# Fitting a minibinder to an HU protein

Target, an HU family DNA-binding protein from Acidithiobacillus: MTTITKAAFVTDLAETHNMKRQNAQEAVNAVVATLTQTRIDGHGIKLPGLGTLPLKERAGRTGRNPATGESLEIPAKRTVQFKVTSDLQQKIPQLE

Starting minibinder, 64 residues: DHHSSDDDARKAKVIAIKEISILLNFLMDDLDKEGVASKKEAKRIKRTANLIIKAANKFLAKNQ

Computed backbone of the complex, before any changes:
């Protein structure tokens, strides 16, 4: 299974939404950076129609806010899970 | 040529799910790099995202 490159995704995004490729590139970079920082800050993320990255906490260590560079407390043991919506699980049995 | 607005809405939803799933791949790469996700966790979630992307592509190809 081939991982889709960021360049290919930006092209698809720009075509799908009738955007200039440069604007699509900037949007992709901003969204990924924001989501990354949100997880570093210890928050869960809900992805509508797709699923949830819930927060699972344990004892802390120092992380960094990529937007500000500031240190922040991160629980010492984190697990990263992705919980797919039941709608998608029914449509794609391989996800079980 | 003409077409139903229901088909357009469903296609738009599938496109959005595909796009978000692709972003999930990039997010897992960044979380692995930042030490927030283990390589094993990131790989597992990317596999899930890629299965969703594959299903979305199949749907879109059938309904293009």
């Amino acid at each position: 299974m081939t991982t889709i490159t960021k360049a290919a995704f930006v092209t698809d995004l720009a075509e799908t939404h009738n955007m200039k490729r440069q604007n699509a590139q900037e949007a992709v970079n901003a969204v990924v950076a924001t989501l990354t920082q949100t997880r570093i800050d210890g928050h869960g993320i809900k992805l509508p129609g797709l699923g949830t990255l819930p927060l699972k906490e344990r004892a802390g260590r120092t992380g960094r806010n990529p937007a500000t560079g500031e240190s922040l407390e991160i629980p010492a043991k984190r697990t990263v899970q992705f919980k797919v919506t039941s709608d998608l699980q029914q449509k794609i049995p391989q996800l079980e | 040529d003409h077409h139903s607005s229901d088909d357009d809405a469903r296609k738009a939803k599938v496109i959005a799910i595909k796009e978000i799933s692709i972003l999930l791949n990039f997010l897992m790469d960044d979380l692995d790099k930042e030490g927030v996700a283990s390589k094993k966790e990131a790989k597992r979630i990317k596999r899930t995202a890629n299965l969703i992307i594959k299903a979305a592509n199949k749907f879109l190809a059938k309904n293009q």

The site is largely hydrophobic. The binder's first helix runs across target Phe9, Val32, Thr36, Leu47 and Leu50, and its connecting loop meets target Ile40 and Val80. Its second helix covers target Phe82, Leu88, Ile92 and Leu95. All structures and binding effects here are computed, not measured.

## The first helix and its surroundings

The first step is A16S+K18R, at first-helix positions with no steady hold on the target. Does it improve complementarity at the interface?

Yes, predicted binding improves greatly, and the variant becomes the incumbent, the design on which further substitutions are made. Ser16 makes no lasting contact, while Arg18 forms a salt bridge with target Asp12. That charge pairing is a plausible cause, though neither substitution is tested alone.

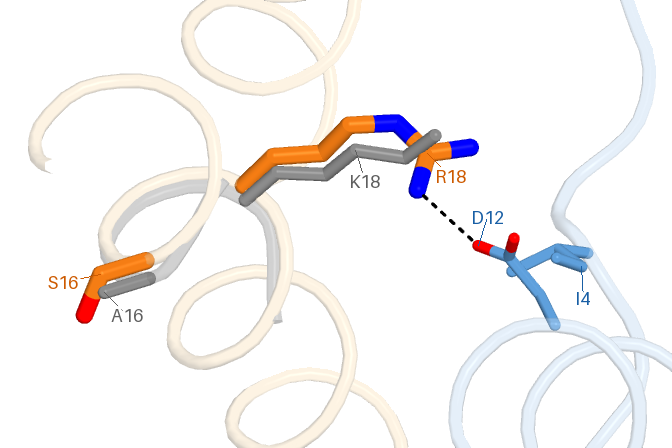
A16S+K18R beside target Ile4 and Asp12, with old side chains gray, new ones orange and target residues blue. In every panel, a dashed line is a polar contact in that particular model; only those that persist from model to model count as bonds in the text.

Binder Leu24 rests against target Leu53 and Phe82, and binder Met28 grazes that same leucine. Would you keep L24V+M28G or drop it?

Drop it; predicted binding suffers badly. Val24 retains only Phe82, and Gly28 makes no steady contact. The smaller residues probably leave hydrophobic surface uncovered, and glycine may also loosen the helix.

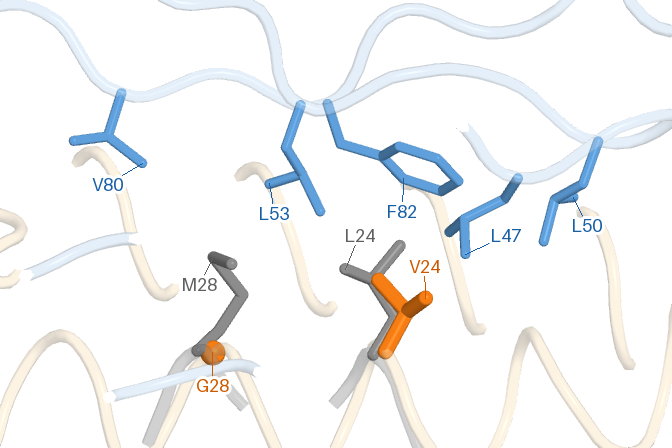
L24V+M28G with target Leu47, Leu50, Leu53, Val80 and Phe82.

Binder Asp30 meets target Thr36, while binder Thr48 meets target Phe82 and binder Asn50 brushes target Thr3. Does D30W+T48M+N50Q bind more tightly than the incumbent?

No, far less tightly in the prediction. The variant cannot be placed reliably on the target, so contacts offer no explanation. All three side chains grow, which makes crowding one possibility.

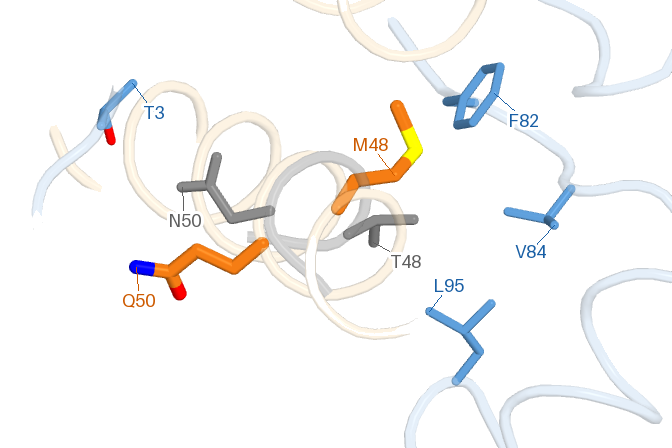
T48M and N50Q overlaid on the incumbent's pose, with target Thr3, Phe82, Val84 and Leu95.

L24Y+L27V+L31Q replaces three binder leucines: the first touches target Leu53 and Phe82, the second Leu35 and Thr36, the third Thr36 and Arg39. True or false: variant and incumbent bind about equally?

False; the variant is predicted to bind much worse, and no trustworthy bound arrangement emerges. A bulkier ring, a shorter branch and a polar amide together probably disrupt the helix's hydrophobic face.

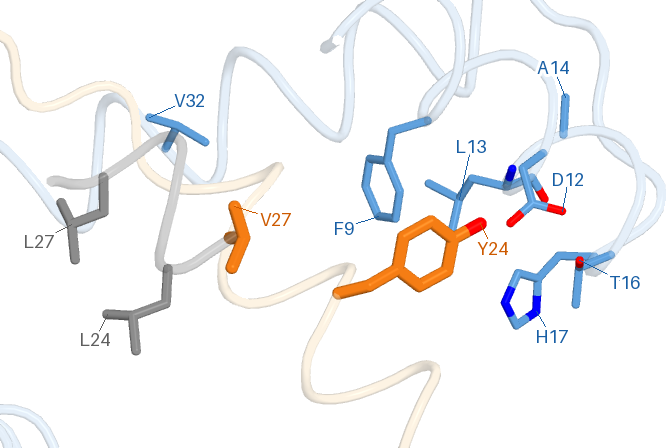
L24Y and L27V overlaid on the incumbent's pose, with target residues including Phe9, Leu13, His17 and Val32.

## Around the connecting loop

Binder Ile20 lies against target Leu47 and Leu50, binder Val36 skims target Ile40 and Val80, and binder Lys43 has no steady partner. Does I20T+V36I+K43R leave binding intact?

Yes, and predicted binding improves, making this the incumbent. Thr20 keeps both leucine contacts, Ile36 settles against Ile40, and Arg43 stays unengaged. Isoleucine's extra carbon may help the loop reach the target, although the three effects are not separated.

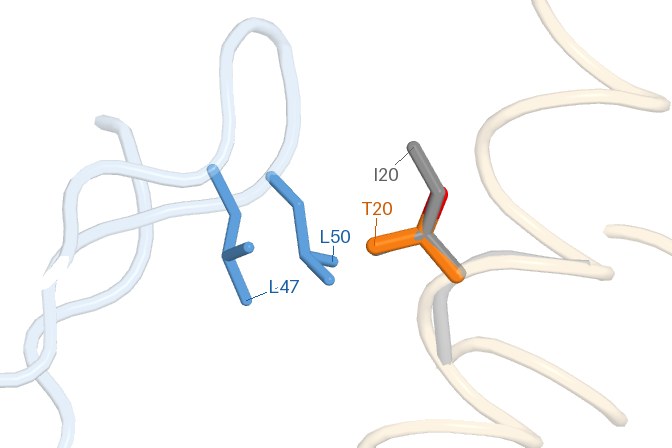
I20T beside target Leu47 and Leu50.

Binder Ser16 has no regular contact, while binder Glu34 and Thr48 touch target Ile40 and Phe82, respectively. Would S16F+E34M+T48I hurt how this binder sticks?

Yes, it is predicted to hurt greatly. Phe16 reaches target Pro48, Met34 adds target Thr36, and Ile48 adds target Leu95. However, binder Glu19 loses target Leu13 and His17, including its hydrogen bond to the histidine. The added bulk may shift the binder out of its earlier fit.

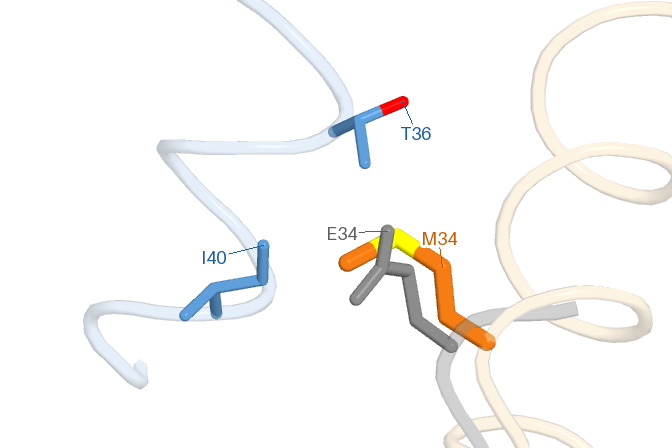
E34M beside target Thr36 and Ile40.

## The loop and the target's C-terminal end

Binder Ile36 leans on target Ile40, and binder Leu51 on target Gln94 and Leu95. Does I36V+L51K improve complementarity?

No, predicted binding worsens. Val36 still meets Ile40, while Lys51 keeps Leu95 and hydrogen-bonds to the Gln94 backbone. These contacts do not explain the loss.

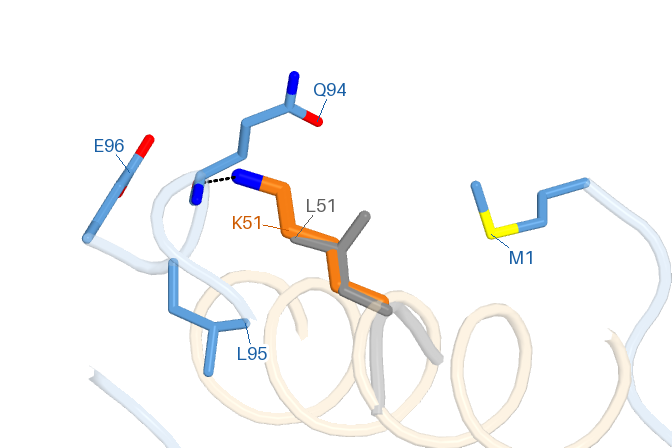
L51K with target Met1, Gln94, Leu95 and Glu96.

D1S+L51K pairs the same Leu51 substitution with one at binder Asp1, which has no steady target contact. Would you keep it or drop it?

Either way; predicted binding hardly shifts, and the incumbent stays. Ser1 remains free. Lys51 touches target Gln94 and Leu95, repeats the backbone hydrogen bond and forms a salt bridge with target Glu96. Lysine appears tolerable here, which casts suspicion on I36V in the previous step.

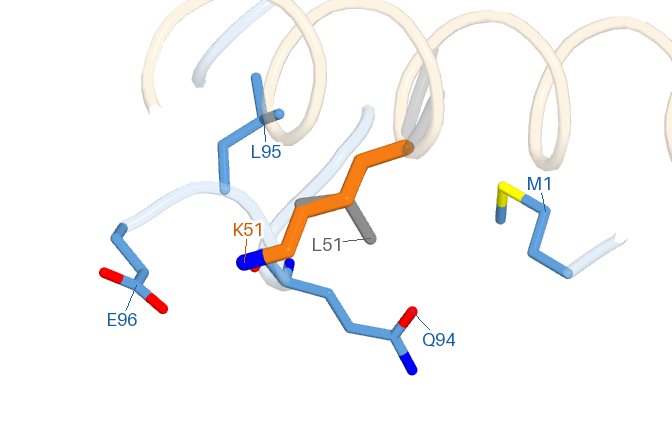
L51K beside target Met1, Gln94, Leu95 and Glu96.

Binder Ser5 makes no lasting contact, whereas binder Ile36 rests on target Ile40. Does S5P+I36V bind more tightly than the incumbent?

No, it is expected to bind far less tightly. Pro5 finds no partner, Val36 only grazes target Ile40 and Val80, and binder Glu19 loses target Leu13 and His17. The shorter loop side chain is again suspect, though proline may also disturb the start of the helix.

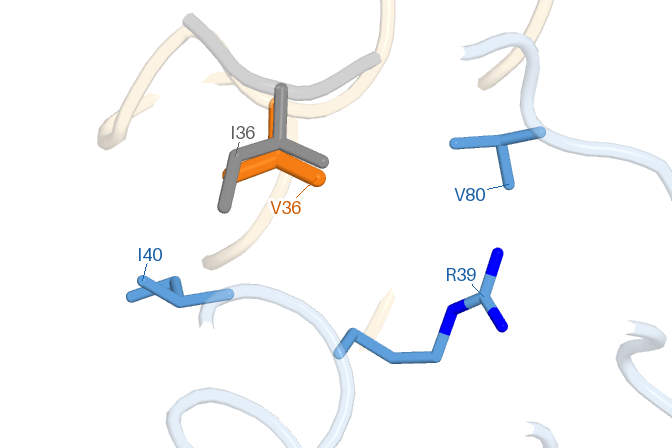
I36V with target Arg39, Ile40 and Val80.

Binder Ile15 brushes target Thr16, binder Asn25 touches target Thr3, and binder Leu51 meets target Gln94 and Leu95. True or false: I15T+N25M+L51K and the incumbent bind about equally?

False; the variant's computed binding is worse. Thr15 still brushes Thr16, Met25 scarcely reaches Thr3, and Lys51 only skims target Ile92 and Glu96. Looser contact at positions 25 and 51 may be responsible.

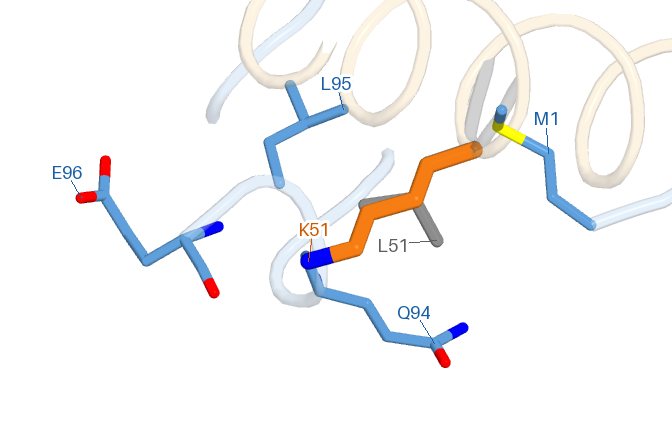
L51K shown with target Met1, Gln94, Leu95 and Glu96.

N25M+L51K replaces the same partners of target Thr3, Gln94 and Leu95 but spares binder Ile15. Does it leave binding intact?

No, it impairs predicted binding. Met25 has no steady contact, while Lys51 holds Gln94 and Leu95 and makes its backbone hydrogen bond. Since L51K is roughly neutral alongside D1S, N25M is the likelier liability.

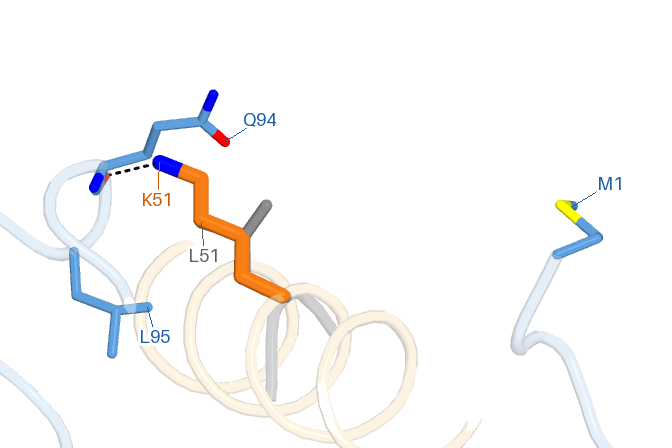
L51K with target Met1, Gln94 and Leu95.

## The hydrophobic faces of the helices

Binder Thr20 touches target Leu47 and Leu50, and binder Ile52 nestles among target Leu50, Val84, Leu88, Ile92 and Leu95. Would T20S+I52V hurt binding?

Yes, it is predicted to hurt. Ser20 hardly reaches its two leucines, and Val52 loses Val84 and Leu95. Each substitution removes a methyl group, probably leaving the interface underfilled.

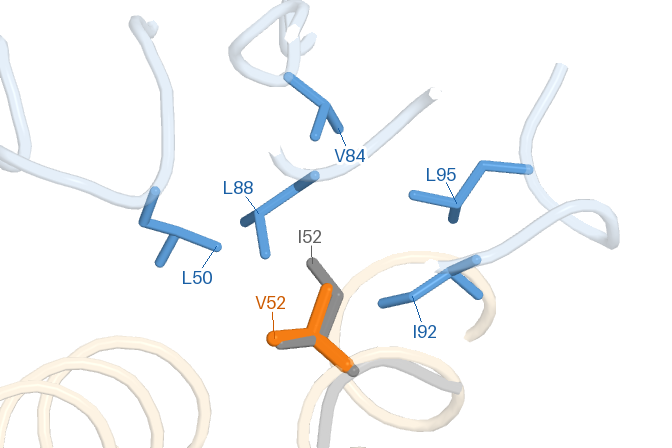
I52V among target Leu50, Val84, Leu88, Ile92 and Leu95.

Binder Phe26 sits against target Thr5, Lys6, Phe9 and Val32, and binder Thr48 against target Phe82. Does F26I+T48I improve complementarity?

No, modelled binding worsens sharply. Ile26 loses Thr5, Ile48 trades Phe82 for target Leu95, and binder Glu19 parts from target Leu13 and His17. Isoleucine may be a poor replacement for a broad ring, but T48I also appears in an earlier large loss.

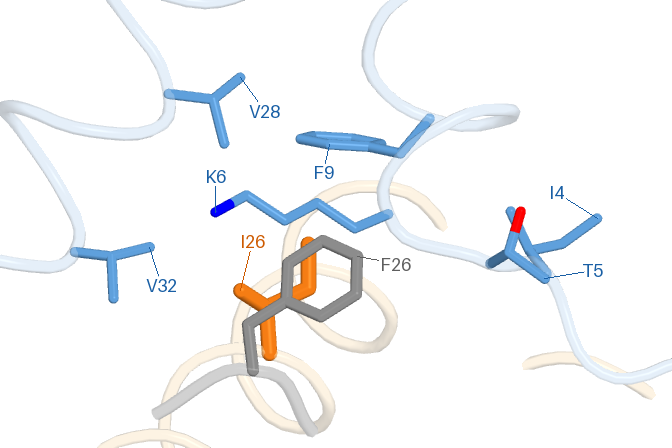
F26I with target Ile4, Thr5, Lys6, Phe9, Val28 and Val32.

N25L+E34M+L51F replaces the binder's partners for target Thr3, Ile40 and the Gln94–Leu95 pair, respectively. Would you keep it or drop it?

Drop it; predicted binding suffers heavily. Leu25 merely brushes target Ile4, Met34 keeps Ile40, and Phe51 moves to target Glu96. Binder Ile52 also loses Leu95, suggesting that the neighboring ring fits poorly, though its effect is not isolated.

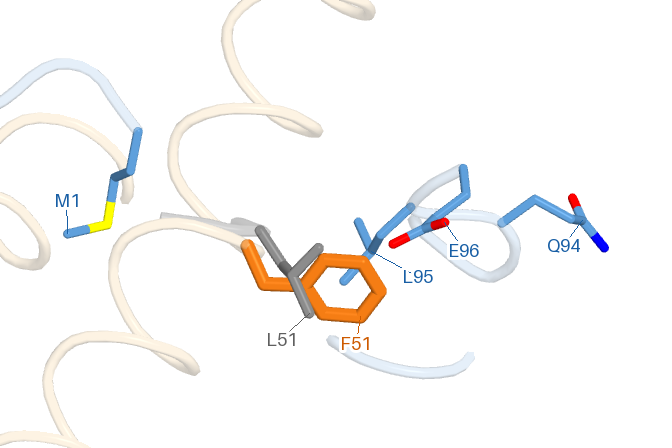
L51F with target Met1, Gln94, Leu95 and Glu96.

## Polar contacts and their neighbors

Binder Glu19 touches target Phe9 and Leu13 and hydrogen-bonds to target His17. Binder Phe26 covers target Thr5, Lys6, Phe9 and Val32, and binder Asp30 hydrogen-bonds to target Thr36. Does E19Q+F26M+D30N bind more tightly than the incumbent?

No, less tightly, by prediction. Gln19 retains only Phe9, and Met26 exchanges Thr5 and Val32 for target Val28. Asn30 preserves the hydrogen bond and meets Val32, so the other two substitutions look more costly.

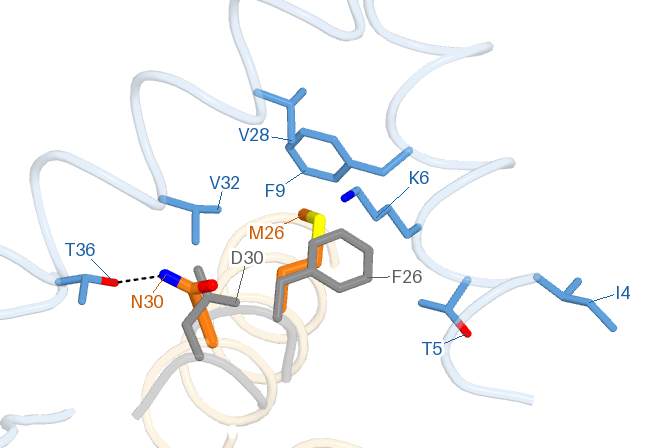
F26M and D30N with target residues including Thr5, Phe9, Val28, Val32 and Thr36.

Binder Ala37, in the loop, rests on target Val80, and binder Asn50 now touches target Met1. True or false: A37P+N50S and the incumbent bind about equally?

False; predicted binding is far worse, with no dependable placement from which to read contacts. Proline may constrain the loop that positions the helices, but this is conjecture.

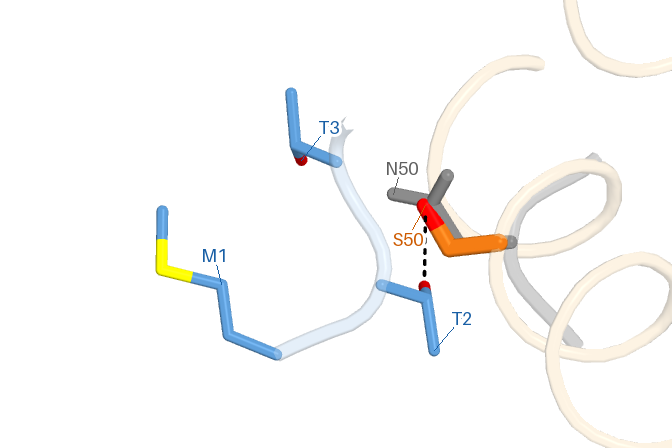
N50S with target Met1, Thr2 and Thr3.

L27I+L51Y+K54M changes the binder leucine at target Leu35 and Thr36, the leucine at target Gln94 and Leu95, and the lysine at target Met1. Does it leave binding intact?

No, it severely impairs predicted binding. Ile27 keeps Leu35 but swaps Thr36 for target Val32, Tyr51 only grazes Leu95, and Met54 has no steady partner. The cost may be spread across both helices.

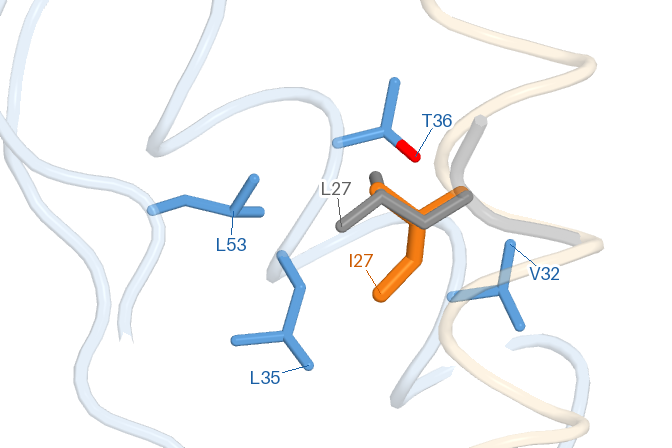
L27I with target Val32, Leu35, Thr36 and Leu53.

Binder Glu34 lies against target Ile40, and binder Ile52 among target Leu50, Val84, Leu88, Ile92 and Leu95. Would E34K+I52V hurt how the binder sticks?

Yes, it is predicted to hurt. Lys34 shifts to target Thr36, and Val52 again loses Val84 and Leu95. The repetition suggests that valine is too small for this pocket, although the charge reversal may contribute.

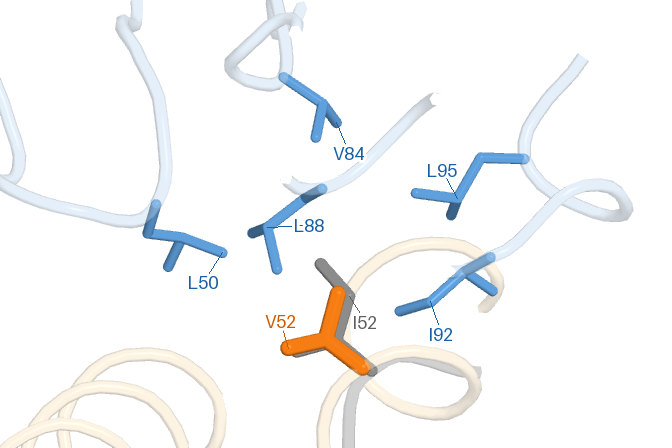
I52V with target Leu50, Val84, Leu88, Ile92 and Leu95.

## The whole interface

The best design carries A16S+K18R+I20T+V36I+K43R and is predicted to bind far better than the start.

Its sequence: DHHSSDDDARKAKVISIRETSILLNFLMDDLDKEGIASKKEARRIKRTANLIIKAANKFLAKNQ

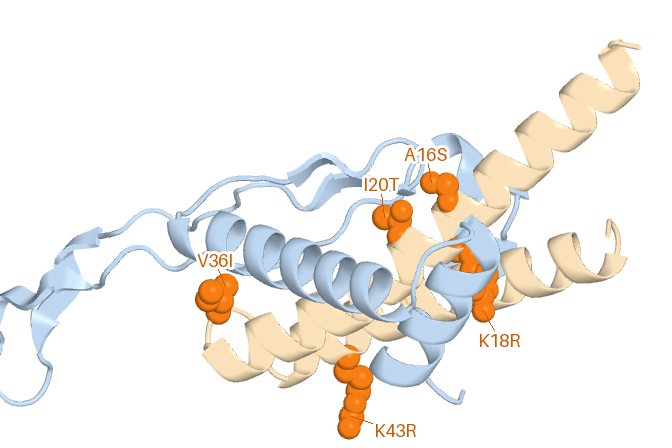
The final complex, with the target pale blue, the binder pale orange and side chains that differ from the start as orange spheres.

The predictions favor a closely fitted hydrophobic face on the binder: an aromatic ring at 26 beside target Phe9, leucines at 24, 27 and 31, and isoleucine over valine at 36 and 52. Threonine suffices at 20 and is favored over larger residues at 48, against target Phe82. Position 51 accepts leucine or, apparently, lysine.

Among the binder's polar residues, they favor Glu19 at target His17, Asn25 at target Thr3, and a small hydrogen-bonding side chain at 30 for target Thr36. Binder Arg18 accompanies the largest predicted gain, although its salt bridge to target Asp12 comes and goes and is not a steady feature of the final complex.

The predictions disfavor trimming well-packed side chains, aromatic rings at 51, prolines at 5 or 37, and replacing polar contacts with hydrophobic bulk. Because every step combines substitutions, each of these preferences remains an inference.